The binding site on ribosomal-protein-alanine N-acetyltransferase poses a mixed chemical problem: exposed leucines and aromatic rings lie among acidic and basic side chains. A binder has to cover the greasy patches while leaving the polar groups either partnered or in water.

Target sequence: MEGLEIRRMEEGDIAEVMSIERVSFKQPWKREFMEAELRNPSSTPLVVLKDGKVVGYMILWDLGDSVHLANIAVKPEMRRKGIGRALLRKAIALARERGKKLLSLEVRKSNTAARKLYEGEGFRVLRTIRGYYRPDFEDALLYVLPLQGNVKSEKP

Starting binder, a nanobody: QVQLVESGGGLVQPGGSLRLSCAASGSIDDNWVVGWYRQAPGEQRESVASMWGNELTLYADSVKGRFTISRDNAKNTVALQMNSLKPEDTAVYYCHAFRLGGRPRPRYWGQGTQVTVSS

Predicted starting complex, target first:
Amino acid sequence: MEGLEIRRMEEGDIAEVMSIERVSFKQPWKREFMEAELRNPSSTPLVVLKDGKVVGYMILWDLGDSVHLANIAVKPEMRRKGIGRALLRKAIALARERGKKLLSLEVRKSNTAARKLYEGEGFRVLRTIRGYYRPDFEDALLYVLPLQGNVKSEKP
Amino acid sequence: QVQLVESGGGLVQPGGSLRLSCAASGSIDDNWVVGWYRQAPGEQRESVASMWGNELTLYADSVKGRFTISRDNAKNTVALQMNSLKPEDTAVYYCHAFRLGGRPRPRYWGQGTQVTVSS
């Protein structure tokens, strides 16, 4: 995708980020939650711009030995143009640069488009978290992407 | 809301062992990531070990083969068995937990327990 820039989210982006958030999720984050990410030292809030305009964003959390993809969205009219994949690949690159052992995320079980995107980048399901999402109690799938060659699922 | 309380720290000779325990005030089940972090004087807090549900256990390279994390969901406890202790393991050790899925924003920390490895 030509003309894409990914940079740190700034206060001036919040109105457009919230516009995207509200149309993307059944239970969008409140504006105050999104604003708080700008000040959280463990958070990496990013926007993606097309021709200088915000068209998507993501929020990454440093959890110590891992990075967690807490939120990701693209404007509906800009979907299926590789922007979500570009954001996801940026998240993977940042986690590797930071020496993390894995990247993790949750996704609604019914979100087949997001699941295909994640699986296409090498994510796999670690576990199902039953009844997690509100208000409908849909299951979440916890996906992980090992970033170093020796991360294993160890079962007792 | 969950409160975490560590115990089992102390002074030990190099090559010795300690077992840390973390008691949780609320129910912590396999939908929780639980773990141990440590912070030595003048250093940043670092992850030592974590359990991601019952499916994945991660260790810092510096403790692999020497430390073992475990959990007892019936007792709401998390333990860290520390063997073959070295002076560089000296730190305050913190119990850490957060719930998987949805909004895992709240991360819970204990107050810490001192481990000192010295001859």

All structures here are predicted, and all outcomes are computed from their interfaces rather than measured. Each mutant is compared with the parent, meaning the best design so far.

The first mutant swaps N to S at position 54, in CDR2, where the asparagine only grazes target R127. It ranks about the same, and the parent stays. Serine grazes the same arginine, so this peripheral side chain probably contributes little.

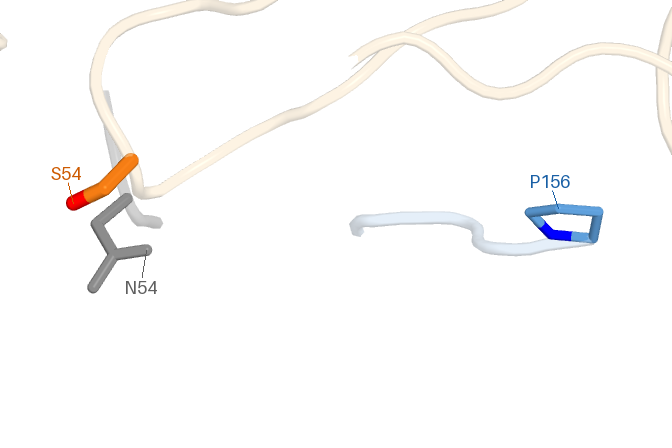
N to S at position 54 near target P156, with the old side chain gray, the new one orange and the target blue. Dashes in these pictures mark polar contacts in a single prediction; the description keeps to bonds found in a majority of the models.

The next mutant swaps E to D at position 55, L to R at 56, G to S at 102 and R to Y at 105. In CDR2, E55 forms a salt bridge with target R127, and both it and L56 lie against target L126; in CDR3, G102 and R105 meet target Y132 and W61. The calculation disfavors the set. The pose shifts, and although D55 keeps the bridge, neither new CDR2 residue covers target L126, a plausible cost.

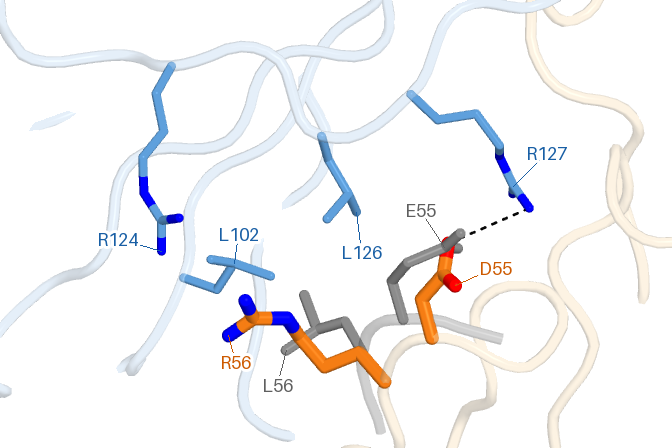
L to R at position 56 and E to D at 55, with target L102, R124, L126 and R127.

Swapping P to G at position 104 replaces a CDR3 residue with no steady target contact. The mutant ranks far better and becomes the parent. Glycine only brushes target W29 and F33, but binder F98 gains packing against target W61 and H68, and binder R107 hydrogen-bonds to the backbone of target D62. In this background, a freer loop may let its neighbors settle.

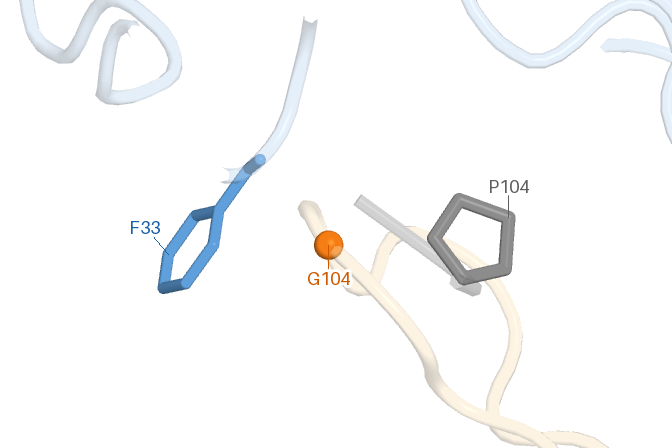
P to G at position 104, with target F33.

Next door, R to K at position 105 changes a residue that now has no consistent partner. This mutant is strongly disfavored. Lysine forms a salt bridge with target E106, but binder S47 and S50 lose target D65, and binder Y37 moves its hydrogen bond from the backbone of target L63 to D62. In this parent, the new bridge may come at the expense of distant contacts.

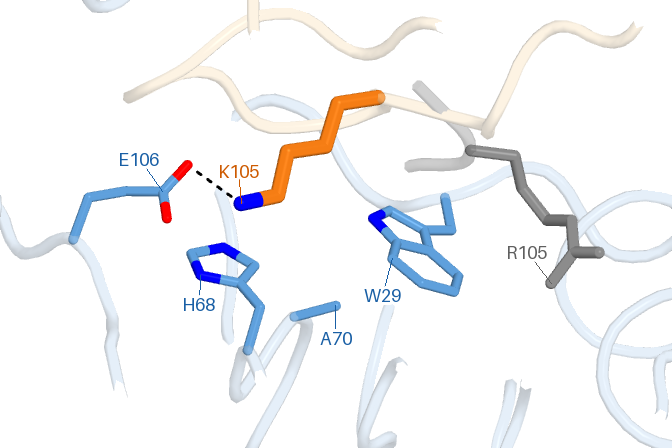
R to K at position 105, with target W29, H68, A70 and E106.

R to K at position 105 returns alongside W to Y at 52, L to V at 58 and G to Q at 102. Binder W52 covers target L63, S66, L102 and S104, binder L58 touches target D65 and L102, and binder G102 skims target Y132. The combination ranks better, and all four swaps carry forward. In a shifted pose, Y52 hydrogen-bonds to target S66 and S104, V58 rests on target L63 and S66, and K105 meets target F33. Tyrosine seems suited to strands that mix leucines with serines, though no swap can be credited alone.

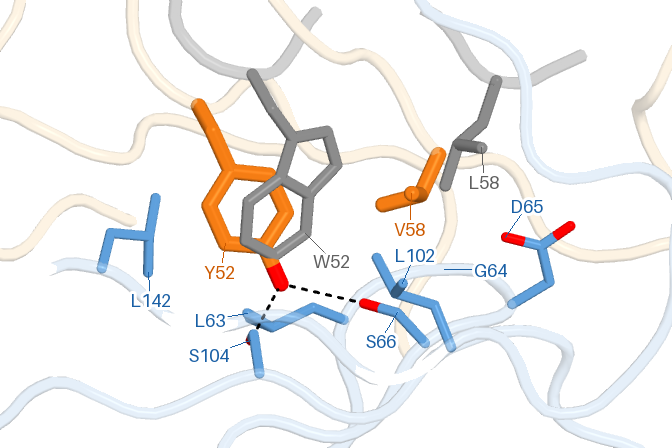
W to Y at position 52 and L to V at 58, with target L63, S66, L102 and S104.

Another mutant swaps N to D at position 31, G to P at 104 and P to I at 106. In the parent, N31 of CDR1 hydrogen-bonds to target R127, G104 pairs backbones with target K30, and P106 lies on target W29, F33 and W61. The ranking is essentially unchanged, so the parent stays. D31 makes a salt bridge with target R127 and P104 covers target W29 and F33, while I106 retains only F33. Gains and losses may cancel.

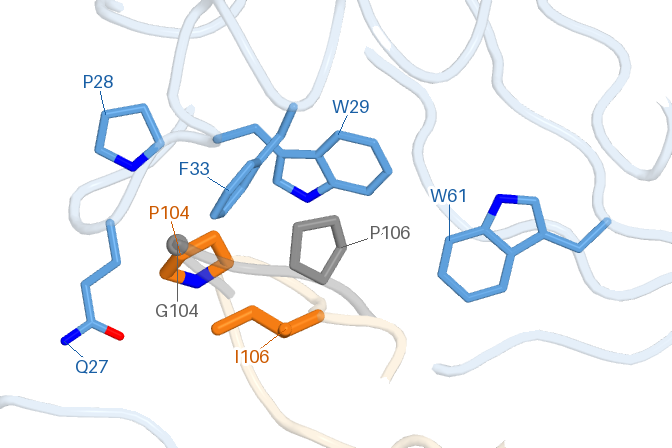
G to P at position 104 and P to I at 106, with target W29, F33 and W61.

Next come S to R at position 50, T to D at 57, V to D at 58 and F to L at 98. Binder T57 hydrogen-bonds to target E154, and the other three all touch target L63. The mutant ranks far worse. No reliable pose emerges, but putting charges around a leucine while removing an aromatic ring is a likely liability.

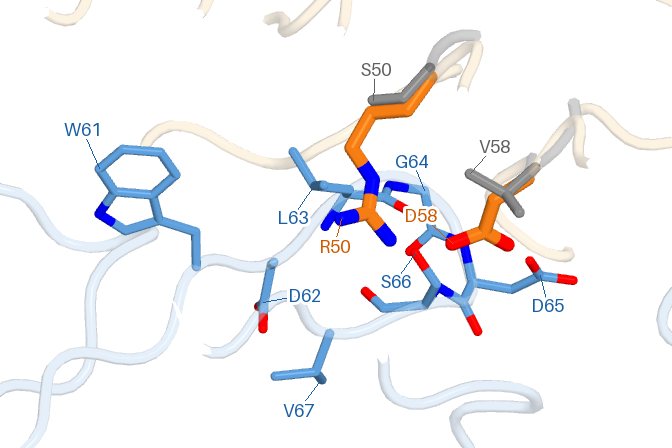
V to D at position 58 and S to R at 50, laid onto the parent's pose near target D62, L63 and D65.

The following mutant restores starting residues: Y to W at position 52, V to L at 58 and G to P at 104. The parent's tyrosine bonds to target S66 and S104, its valine touches target L63 and S66, and its glycine bonds to target K30. The calculation strongly disfavors this reversal. Tryptophan still packs broadly but makes neither serine hydrogen bond, and framework contacts with target P41 and S42 disappear. Since P104 was tolerated in an earlier mutant of this parent, suspicion falls on the CDR2 pair.

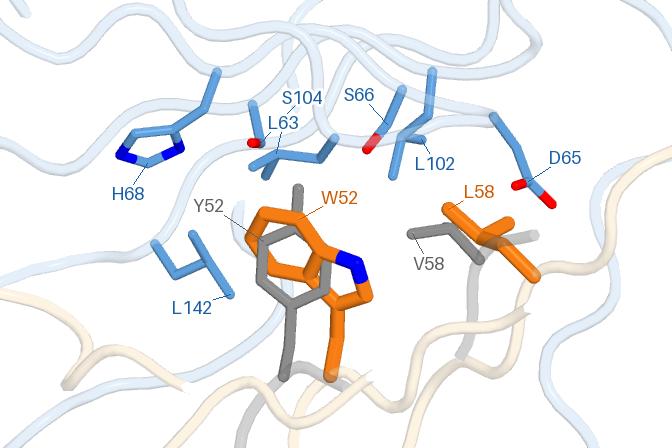
Y to W at position 52 and V to L at 58, with target L63, S66, H68 and S104.

N to D at position 31 and G to P at 104 now join E to S at 55. Binder N31 and E55 both engage target R127, and binder G104 bonds to target K30. The calculation favors this mutant, which becomes the parent. D31 bridges target R127 and R130, S55 touches target L126, P104 covers target W29 and F33, and binder K105 reaches target E106. The earlier mutant with D31 and P104 merely tied, so the difference lies in adding S55, keeping P106, or both. Proline's value at 104 apparently depends on its surroundings.

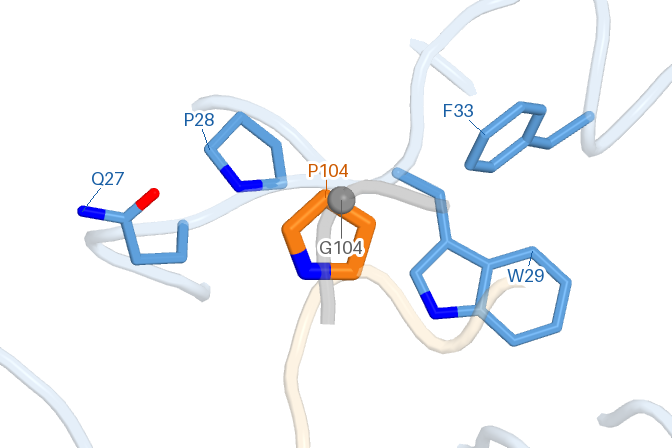
G to P at position 104, with target Q27, P28, W29 and F33.

The next swaps are D to Y at position 29, D to Q at 30 and V to H at 58. The old residues respectively pair with target R130, graze R127 and touch S66. This mutant ranks far worse. Histidine gains a hydrogen bond to target D65, but Y29 finds no steady partner, binder D31 loses target R127, and binder Y52 loses its bond to target S66. Poorer charge matching in CDR1 probably contributes.

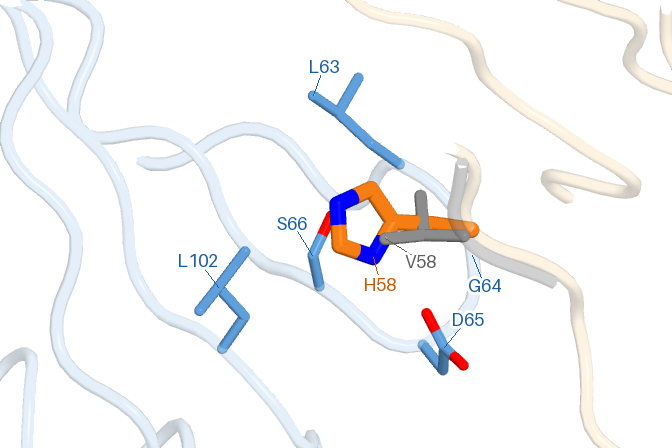
V to H at position 58, with target D65, S66 and L102.

D to Q at position 30 is then combined with S to A at 50, Y to R at 52 and F to G at 98. Binder D30 only skims target R127, whereas the other three surround target L63. The result is heavily disfavored. There is no trustworthy pose to inspect, but losing both rings plausibly hollows out the interface core.

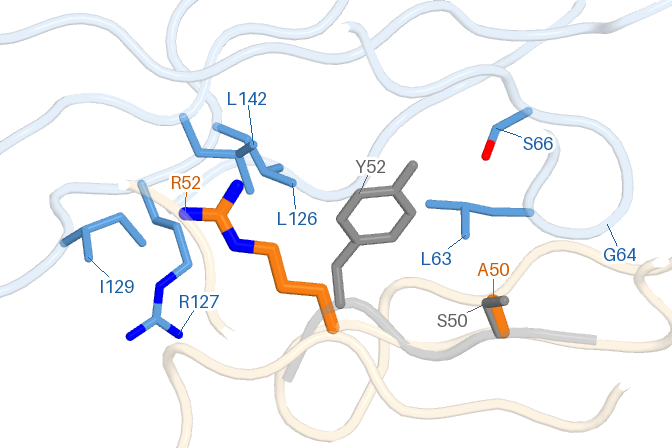
Y to R at position 52 and S to A at 50, laid onto the parent's pose near target L63, S66 and L142.

Within CDR3, a mutant swaps L to S at position 100, P to L at 104 and R to K at 107. The leucine contacts target E106, I129 and L142, the proline covers target W29 and F33, and the arginine pairs with target E37. It ranks far below the parent. S100 gives up target I129 and L142, L104 loses target F33, and K107 lacks the salt bridge. New backbone hydrogen bonds apparently do not compensate.

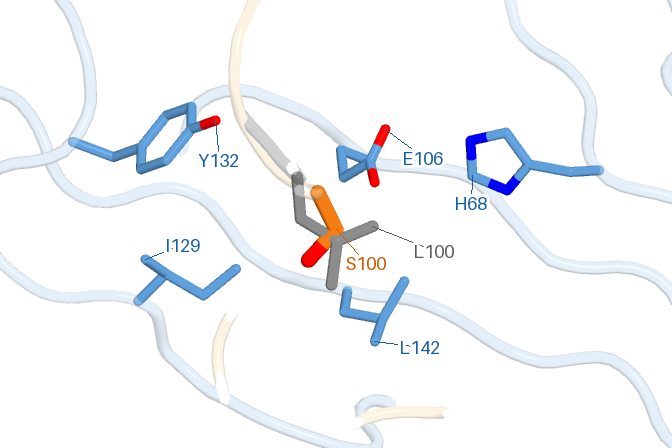
L to S at position 100, with target E106, I129, Y132 and L142.

Another set swaps D to I at position 31, S to E at 50, N to S at 54 and Y to I at 59. Binder D31 bridges target R127 and R130, S50 touches target L63, N54 has no steady partner, and Y59 pairs backbones with target D65. The calculation ranks it far worse. Its pose is uncertain; removing an acid from the arginines and adding one beside target L63 could both hurt.

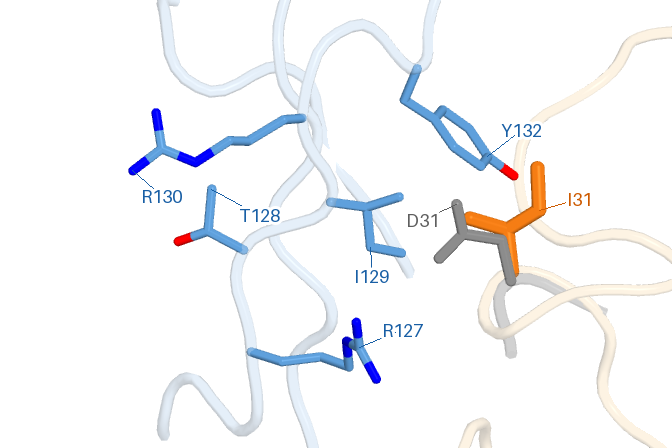
D to I at position 31, with target R127, I129 and R130.

A lone swap, P to G at position 106, replaces a CDR3 ring that rests on target F33. The mutant ranks worse. Glycine makes no steady contact, suggesting that proline supplies useful packing, loop stiffness or both.

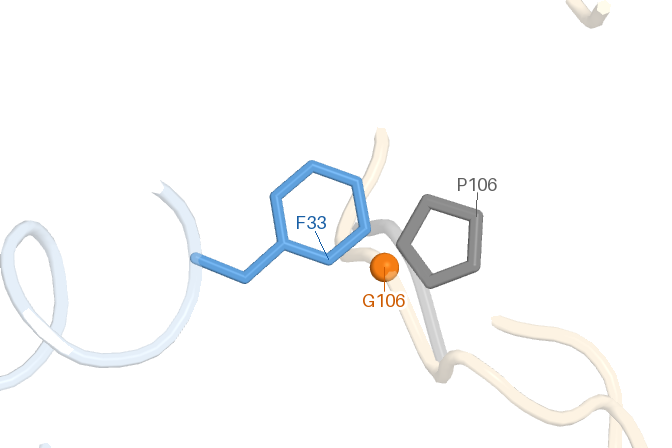
P to G at position 106, with target F33.

The next mutant swaps V to Y at position 58, G to Y at 101, Q to F at 102 and K to V at 105. Binder V58 touches target S66, Q102 lies on target Y132, and both the G101 backbone and the K105 amine engage target E106. The set is strongly disfavored. The binder cannot be placed with confidence; bulky rings may crowd the loop, and valine cannot pair with the glutamate.

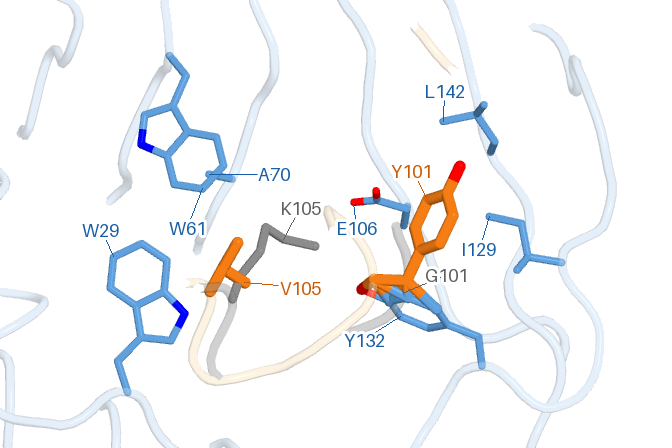
G to Y at position 101 and K to V at 105, with target W29, W61, E106 and Y132.

A further mutant swaps N to G at position 54, F to Y at 98, R to Y at 99 and L to I at 100. Binder N54 is unengaged, F98 lies on target W61, L63 and H68, R99 touches target Y132 near the like-charged R130, and L100 contacts target E106, I129 and L142. It ranks far worse. Y98 adds a hydrogen bond to target H68, but the pose shifts, Y99 has no steady partner, and I100 keeps only target I129. Lost packing here and in the framework probably outweighs the new bond.

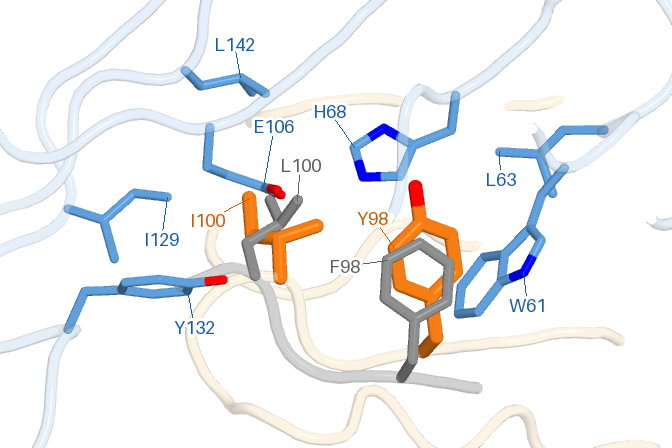
L to I at position 100 and F to Y at 98, with target W61, H68, I129 and L142.

The best design overall is the parent carrying D31, Y52, S55, V58, Q102 and K105, with position 104 back at proline. It ranks far better than the start, and its predicted interface is confident.

Final sequence: QVQLVESGGGLVQPGGSLRLSCAASGSIDDDWVVGWYRQAPGEQRESVASMYGNSLTVYADSVKGRFTISRDNAKNTVALQMNSLKPEDTAVYYCHAFRLGQRPKPRYWGQGTQVTVSS

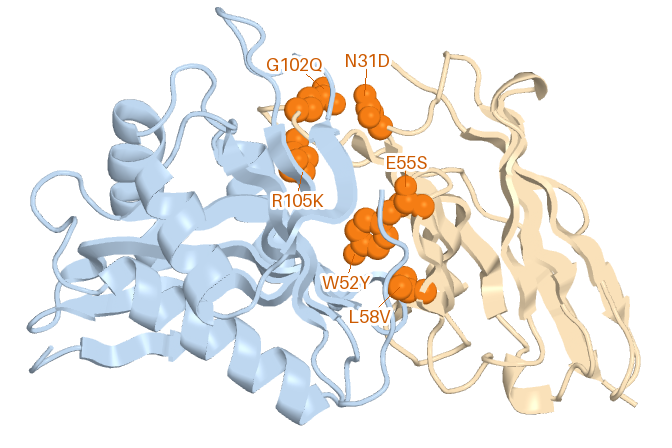
The final complex, with the target pale blue, the binder pale orange and side chains that differ from the start as orange spheres.

For this target, the predictions favor an aromatic core around target L63: binder F98 for packing, Y52 for packing and hydrogen bonds to the target's serines, and compact, uncharged neighbors at 50 and 58. They favor acids at binder 29 and 31, facing the patch formed by target R127 and R130. In CDR3, the preferred arrangement has leucine at 100 against target I129 and L142, glycine at 101, prolines at 104 and 106 on the target's aromatic rings, and K105 and R107 opposite target E106 and E37.

Most of these preferences are inferred from combined swaps, and those at 104 and 105 depend on the surrounding sequence. The calculations argue against adding charge beside target L63, stripping acids from CDR1, crowding positions 101 and 102, or trading hydrophobic packing for an extra hydrogen bond.